Target, a plasmid stabilization protein from the Parcubacteria group: MAKYIVLTTSLFDREAGKLAKFHRNITDVLSSVIFVLENDPFNNSRHYDIRKLESVKHGEGQFRIRLGQWRIRYDVEDDKVILYSFRDRKEGY

Starting binder, a 121-residue nanobody: EVQLVESGGGTVQPGGSLRLSCEVSGTGFEIISMGWDRQAPGKQRELVATINGDGITNYADSVKGRFAISRDKDKNTVYLEMNNLKPEDTAVYYCDVRYLDESRGRFLRSWGQGTQVTVSS

A model of the two together, with the target as the first chain:
């Protein structure tokens, strides 16, 4: 049940593309993350590895979803989810 | 960059059915998800349905149970079967494809030109 429109920034798009050159699973990770965030970006189901980063301002990616080694930062604005960054866990947030 | 060719729109009476299709062509890309958005006059564009590479589907509440999304894995073609159409379904429907462009090394999203669906009594 999709309730949210997922949008990306140009930085996110470039980071995902660069990671895809070295990691074959990036398309699967993106597919999974987009599905989750279209339905449950606040993790009301408590099924996902999503955390609100209290020290981060809205508009700077207050939420983080983790899937394996991968971390995606995002915000939620009304019915939109905006993806800001896509990182390997060893690169930080 | 991919090319998107939409078809299947038209005018139908309430309760009628339509089937939209969108063929994705080009080289050097990998599809992440396919789907449909729509925009009625004076309204914001909204997500209608998506289908990912594993065949998992997602629908807006307003169309669930009436619309069915599917894809032809061999042709990179996505379909939207619309049943029991209502006047509030009147909109321009856009094919919405997310993909990895191998030559540019970027995650990209493309929309088709749009196809008009009109449901009128």
């Amino acid at each position: 049940m999709a309730k949210y429109i997922v949008l990306t920034t140009s930085l996110f798009d470039r980071e995902a593309g660069k990671l895809a050159k070295f990691h074959r699973n990036i398309t699967d990770v993106l597919s999974s993350v987009i599905f989750v965030l279209e339905n449950d970006p606040f993790n009301n189901s408590r099924h996902y590895d999503i955390r609100k980063l209290e020290s981060v301002k809205h508009g700077e990616g207050q939420f983080r979803i983790r899937l394996g080694q991968w971390r995606i930062r995002y915000d939620v604005e009304d019915d939109k989810v905006i993806l800001y960054s896509f990182r390997d866990r060893k690169e930080g947030y | 960059e991919v090319q998107l060719v939409e078809s299947g729109g038209g005018t139908v009476q309430p309760g009628g059915s339509l089937r939209l299709s969108c063929e994705v062509s080009g080289t050097g890309f990998e599809i992440i998800s396919m789907g449909w958005d729509r925009q009625a006059p004076g309204k914001q564009r909204e997500l209608v349905a998506t289908i990912n590479g594993d065949g998992i589907t997602n629908y807006a509440d307003s169309v669930k149970g009436r619309f069915a999304i599917s894809r032809d894995k061999d042709k990179n073609t996505v379909y939207l079967e619309m049943n029991n159409l209502k006047p509030e379904d009147t909109a321009v429907y856009y094919c919405d494809v997310r993909y990895l462009d191998e030559s540019r090394g970027r995650f990209l999203r493309s929309w088709g030109q749009g196809t008009q669906v009109t449901v009128s009594s």

The site covers two helical stretches of the target, Phe12 to Lys21 and Ile26 to Asn39, together with the N-terminus and the strand from Ile5 to Thr8. All three CDRs reach it, with some help from the framework. Numbering is sequential along each chain and follows no antibody scheme. Every structure here is predicted, and every verdict on binding is computed from those structures, not measured.

## Round 1: Ile32

Taken on its own, glutamine in place of Ile32 appears to disfavor predicted binding strongly. In CDR1, the isoleucine rests against the target's Thr27, Leu30 and Ser31, whereas the variant finds no reliable pose. A polar amide is probably a poor neighbor for the leucine. The starting design remains the baseline.

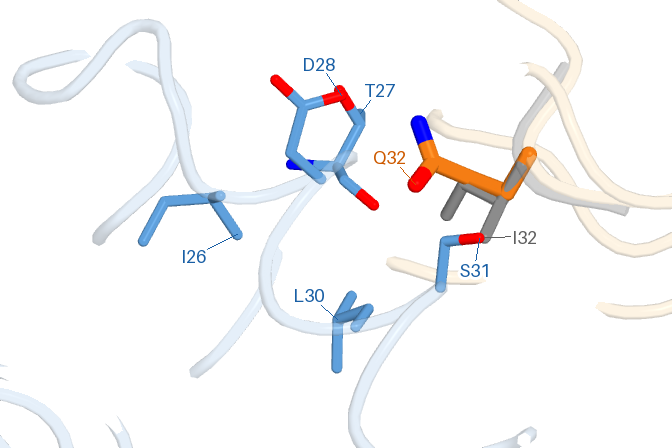
Glutamine (orange) in place of Ile32 (gray), overlaid on the baseline pose near target Thr27, Leu30 and Ser31 (blue). These views use one predicted model apiece and draw its polar contacts as dashes; the text counts only contacts that most of the models share.

## Round 2: Asn58

With histidine in place of Asn58, affinity is expected to fall sharply. This CDR2 asparagine touches the target's Ala2 and Phe35 and hydrogen-bonds to Glu38, Asn39 and the Ala2 backbone. The variant cannot be placed with confidence, perhaps because a ring is too bulky for that network.

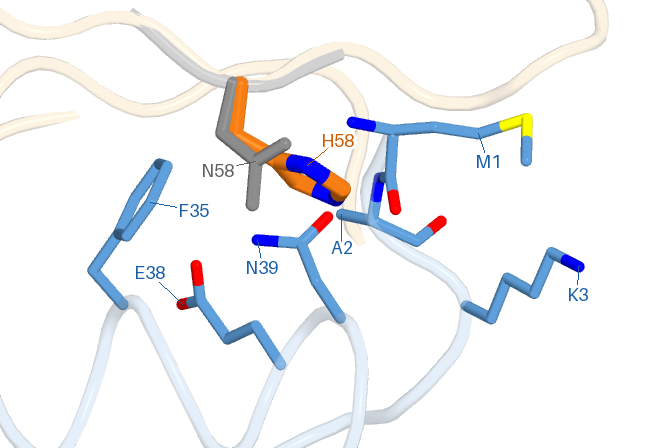
Histidine in place of Asn58, overlaid on the baseline pose near target Ala2, Phe35, Glu38 and Asn39.

## Round 3: Arg106

Carrying tyrosine in place of Arg106, the binder is predicted to underperform the baseline badly. The CDR3 arginine lies against the target's Arg14, so removing a like charge might seem helpful. Yet no convincing pose emerges, and the contacts do not say why.

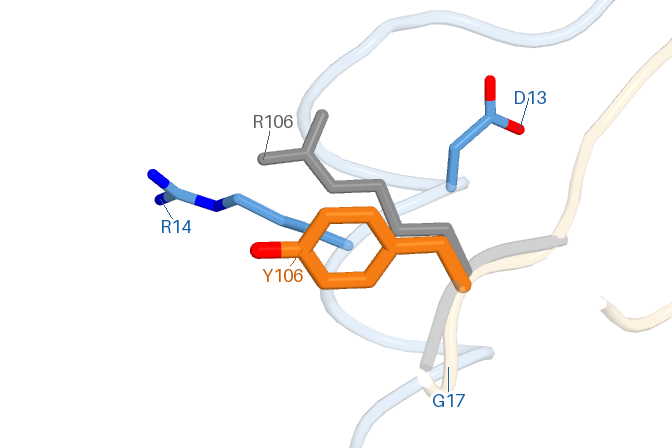
Tyrosine in place of Arg106, with target Asp13, Arg14 and Gly17.

## Round 4: Leu100

Next is serine in place of Leu100, and modelled binding deteriorates greatly. The CDR3 leucine meets the target's Ala20, while the variant has no dependable pose. A small hydroxyl side chain presumably leaves that nonpolar surface uncovered.

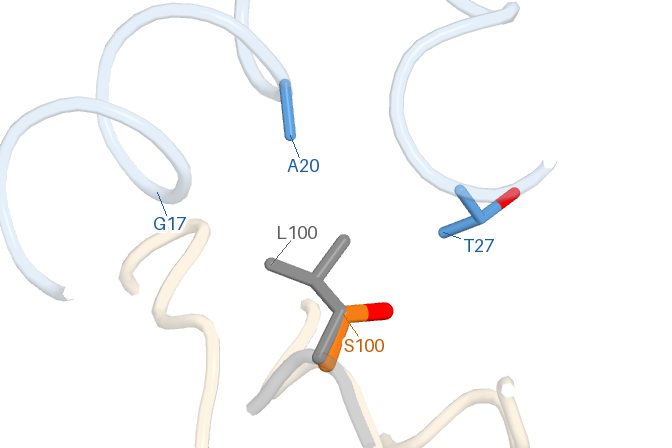
Serine in place of Leu100, overlaid on the baseline pose near target Gly17, Ala20 and Thr27.

## Round 5: Gly105

For aspartate in place of Gly105, the computed result is a gain over the baseline. The glycine in CDR3 only grazes the target's Arg14, Gly17, Lys18 and Lys21. Aspartate reaches Lys21 and forms a salt bridge, and placing an acid beside this basic stretch probably explains the gain. This variant becomes the baseline.

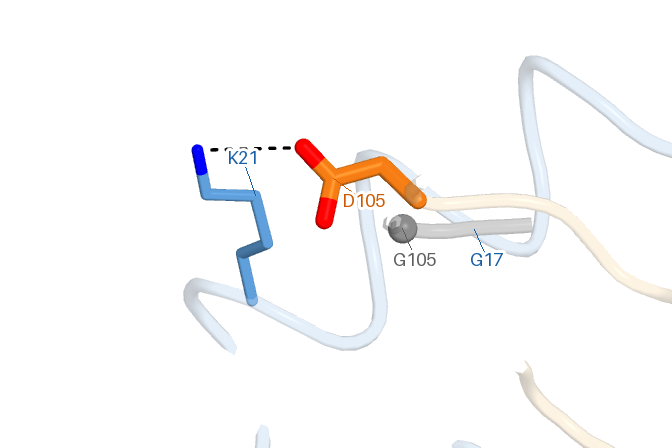
Aspartate in place of Gly105, with target Gly17 and Lys21.

## Round 6: Asn58

By itself, aspartate in place of Asn58 appears neutral for predicted binding. It keeps contact with the target's Phe35, bridges to Lys3 and hydrogen-bonds to Asn39, while binder Asp61 gains a bond to the target's Met1 backbone. However, the bonds to target Ala2 and Glu38 go, and Glu38 now faces a like charge. These effects seem to cancel, and asparagine stays.

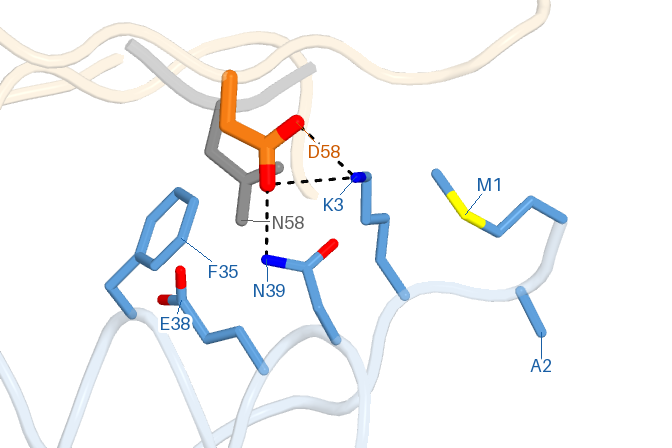
Aspartate in place of Asn58, with target Lys3, Phe35, Glu38 and Asn39.

## Round 7: Asn58

With tryptophan in place of Asn58, affinity is expected to drop steeply. Asparagine's contacts with the target's Ala2, Phe35 and Glu38 give way to no credible pose. Since both rings fail and the similarly sized aspartate is tolerated, space here is probably tight.

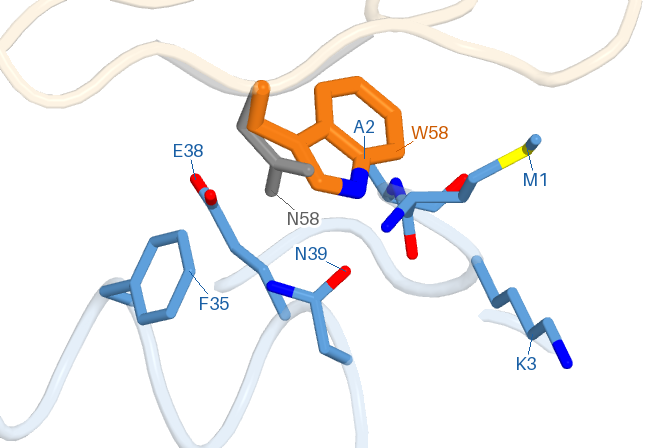
Tryptophan in place of Asn58, overlaid on the baseline pose near target Ala2, Phe35 and Glu38.

## Round 8: Phe107

Given asparagine in place of Phe107, the binder is predicted to fall far short of the baseline. The CDR3 ring nestles among the target's Thr8, Phe12, Asp13, Leu30 and Ile34, and the residue's backbone hydrogen-bonds to that of Asp13. The variant's pose is uncertain, probably because a small amide cannot fill this largely hydrophobic pocket.

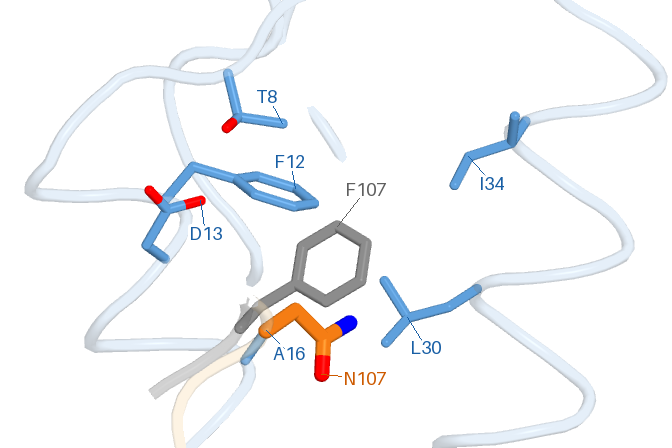
Asparagine in place of Phe107, overlaid on the baseline pose near target Phe12, Leu30 and Ile34.

## Round 9: Asn52

Now comes phenylalanine in place of Asn52, and modelled binding improves greatly. From CDR2, asparagine touches only the target's Ser31, but the ring also covers Ile34 and Phe35, and burying that nonpolar surface is a likely source of the gain. The target's Glu38 also acquires a contact with binder Leu47, a hydrogen bond from Thr50 and a salt bridge with Arg98. Binder Asp54 is no longer close to the like-charged target Asp28. The new baseline carries Phe52 and Asp105.

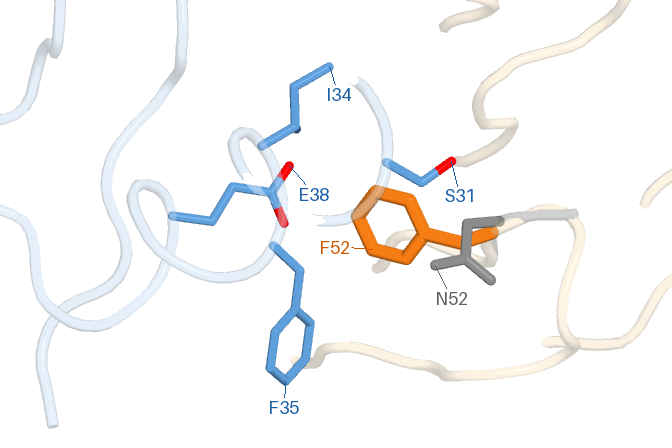
Phenylalanine in place of Asn52, with target Ser31, Ile34, Phe35 and Glu38.

## Round 10: Ile32

For valine in place of Ile32, the prediction is a gain over the baseline. Valine keeps isoleucine's contacts with the target's Thr27 and Leu30, and adds packing and a backbone hydrogen bond to Ser31. Elsewhere, binder Leu100 reaches target Ile26 and Thr27, and binder Asn58 bonds to the target's Ala2 backbone. Being one carbon smaller but still nonpolar may let the binder settle closer. Val32 joins the baseline.

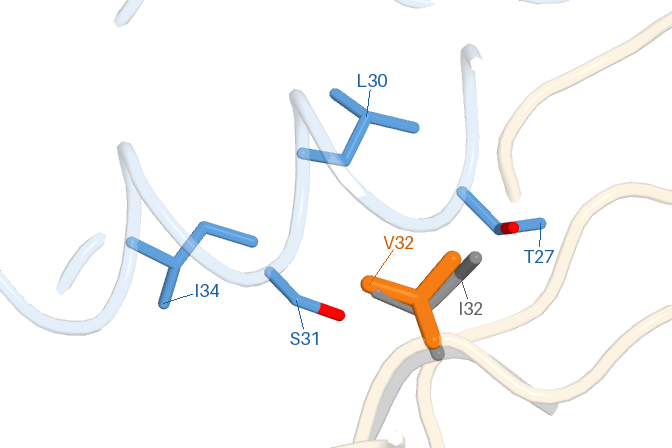
Valine in place of Ile32, with target Thr27, Leu30 and Ser31.

## Round 11: Tyr59

On its own, isoleucine in place of Tyr59 appears to leave computed binding as it is. The CDR2 tyrosine makes a main-chain hydrogen bond with the target's Ala2, whereas isoleucine merely brushes Met1 and Ala2. Binder Asn58 also trades its bond to the target's Ala2 backbone for one to the Phe35 backbone. This edge of the interface seems adaptable, and tyrosine is kept.

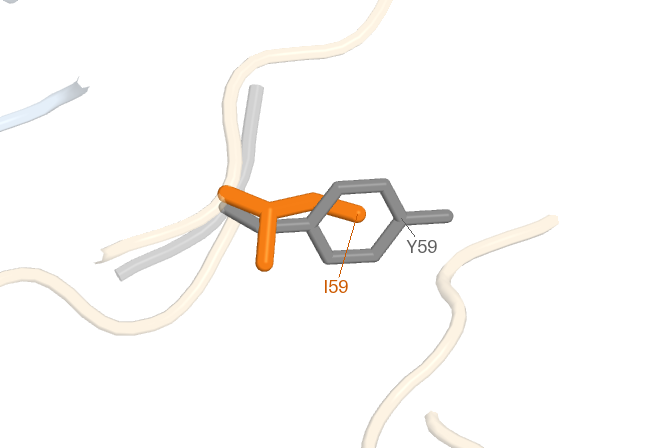
Isoleucine in place of Tyr59, with no target residue near enough to draw.

## Round 12: Phe107

With leucine in place of Phe107, affinity is expected to stay put. Leucine retains the target's Phe12 and Asp13, including the backbone bond, but loses Thr8, Leu30 and Ile34. Binder Val32 stops packing against target Ser31, and binder Arg98 loses its bridge to target Glu38. Set beside the asparagine result, this suggests that hydrophobicity matters more here than aromaticity. Phe107 stays.

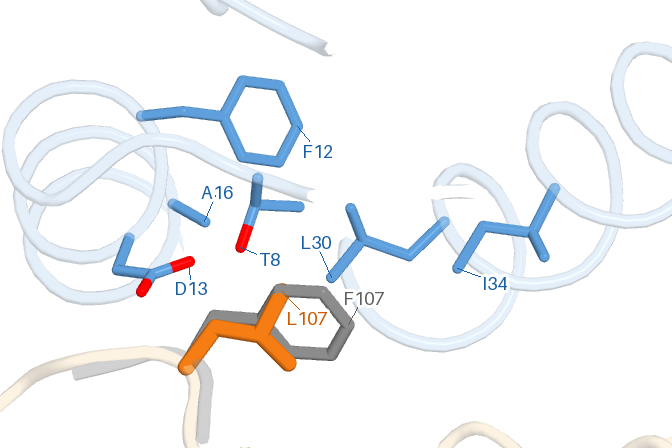
Leucine in place of Phe107, with target Phe12, Asp13, Leu30 and Ile34.

## Round 13: Gly53

With threonine in place of Gly53, the binder is predicted to match the baseline. The CDR2 glycine scarcely meets the target's Ser31, while threonine packs against it and hydrogen-bonds to both Ser31 and Asp28. The new bonds may only repay the cost of displacing water, and glycine is retained.

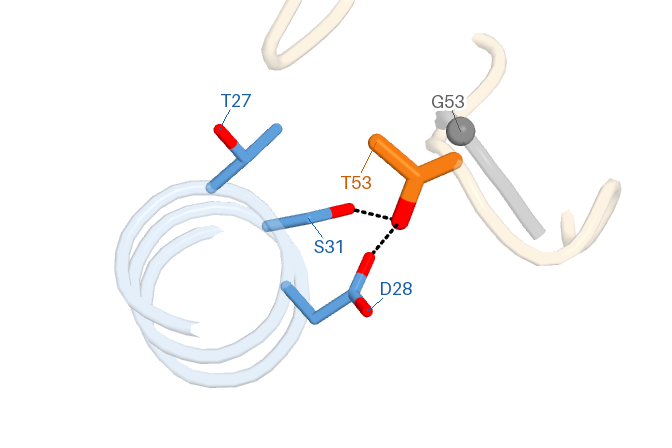
Threonine in place of Gly53, with target Asp28 and Ser31.

## Round 14: Phe52

Here we have glutamine in place of Phe52, and modelled binding deteriorates. Glutamine keeps the target's Ser31 but gives up Ile34 and Phe35, and the bridge from binder Arg98 to target Glu38 disappears. Like the original asparagine, it leaves the hydrophobic patch uncovered, which probably accounts for the loss.

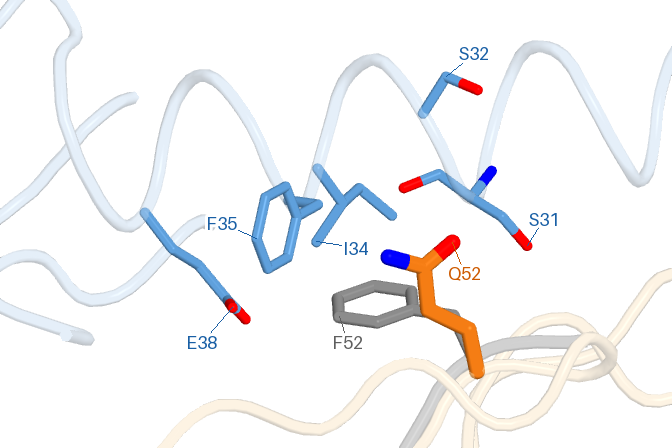
Glutamine in place of Phe52, with target Ser31, Ile34 and Phe35.

## Round 15: Arg98

For threonine in place of Arg98, the computed result is a heavy loss against the baseline. From CDR3, the arginine hydrogen-bonds to the target's Val6 backbone, lies along Ile34 and pairs with Glu38. Threonine, presumably too short for these jobs, yields no trustworthy pose. The salt bridge alone is unlikely to explain this, since the Leu107 variant loses it at no evident cost.

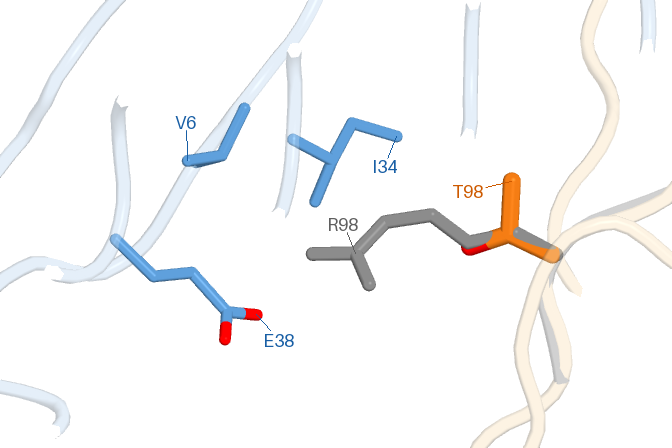
Threonine in place of Arg98, overlaid on the baseline pose near target Val6, Ile34 and Glu38.

## Round 16: Phe52

Taken alone, arginine in place of Phe52 appears neutral for predicted binding. It keeps the target's Ser31 and Phe35, loses Ile34 and adds a hydrogen bond to Ser32. Binder Val32, Asn58 and Arg98 each lose a polar link, to target Ser31, Asn39 and Glu38 respectively. Unlike either amide, arginine reaches Phe35, which may be why it holds level. Phe52 remains.

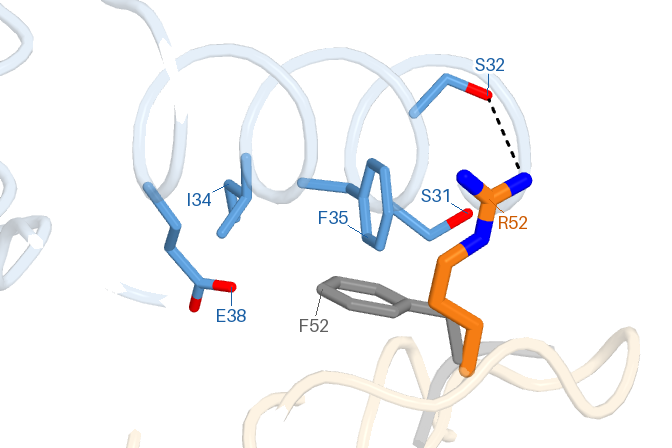
Arginine in place of Phe52, with target Ser31, Ser32, Ile34 and Phe35.

## Round 17: Val32

With lysine in place of Val32, affinity is expected to decrease sharply. Valine fits against the target's Thr27, Leu30 and Ser31, but the lysine variant has no settled pose. As with glutamine, a long side chain with a polar tip seems ill suited to this snug spot.

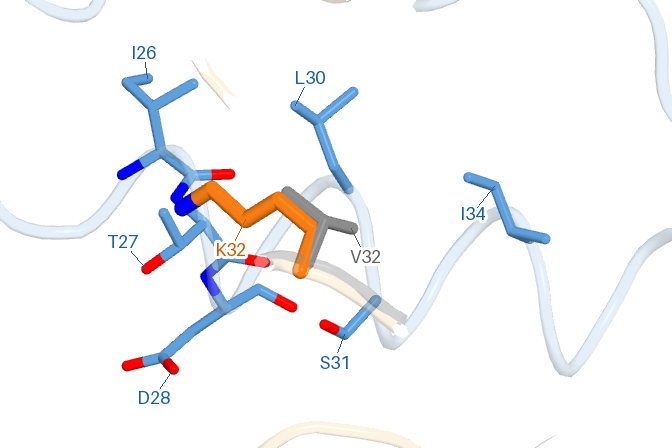
Lysine in place of Val32, overlaid on the baseline pose near target Thr27, Leu30 and Ser31.

## Round 18: Arg106

With tyrosine in place of Arg106, now on the current baseline, the binder is again predicted to do far worse. This time there is a pose: tyrosine lies against the target's Arg14 as arginine does, without the like charge, while binder Leu100 loses target Ile26. So small a change does not explain so large a drop. Arginine stays.

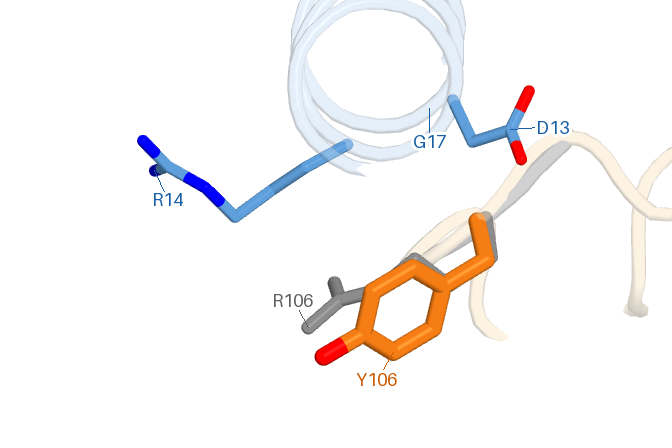
Tyrosine in place of Arg106, with target Asp13, Arg14 and Gly17.

## What the target wants

The best design is the baseline from round 10, carrying Val32, Phe52 and Asp105. It has a confidently modelled interface and is predicted to bind far better than the start.

Final sequence: EVQLVESGGGTVQPGGSLRLSCEVSGTGFEIVSMGWDRQAPGKQRELVATIFGDGITNYADSVKGRFAISRDKDKNTVYLEMNNLKPEDTAVYYCDVRYLDESRDRFLRSWGQGTQVTVSS

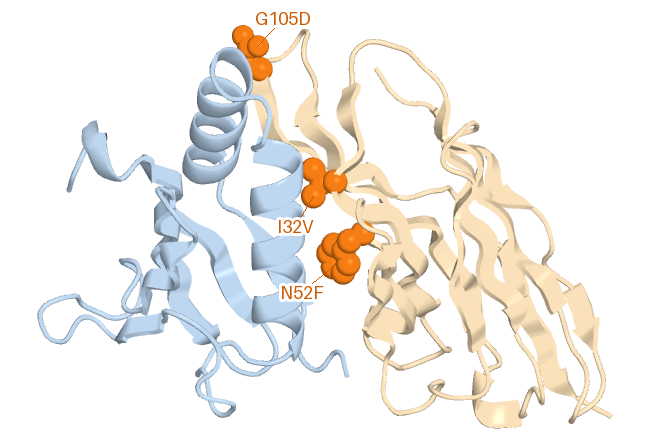
The final complex, with the target pale blue, the binder pale orange and the side chains that differ from the start as orange spheres.

The predictions favor nonpolar cover for the target's helices. That means a compact, branched residue at binder position 32 against Thr27, Leu30 and Ser31, and a large one at 52 that reaches Phe35, either phenylalanine or, about equally, arginine. They also favor leucine at binder position 100 over the target's Ala20 and Ile26, and phenylalanine or leucine at 107 beside its Phe12.

Around this core, they favor an acid at binder position 105 for the target's Lys21, arginine at 98 spanning its Val6, Ile34 and Glu38, and asparagine or aspartate at 58. Binder positions 53 and 59 each tolerate the one replacement tried, without gain.

The binder replacements to avoid, on these predictions, are long polar side chains at 32, amides at 52, rings at 58, and small polar residues at 98, 100 or 107. Tyrosine at 106 is also disfavored, even though it removes an apparent charge repulsion.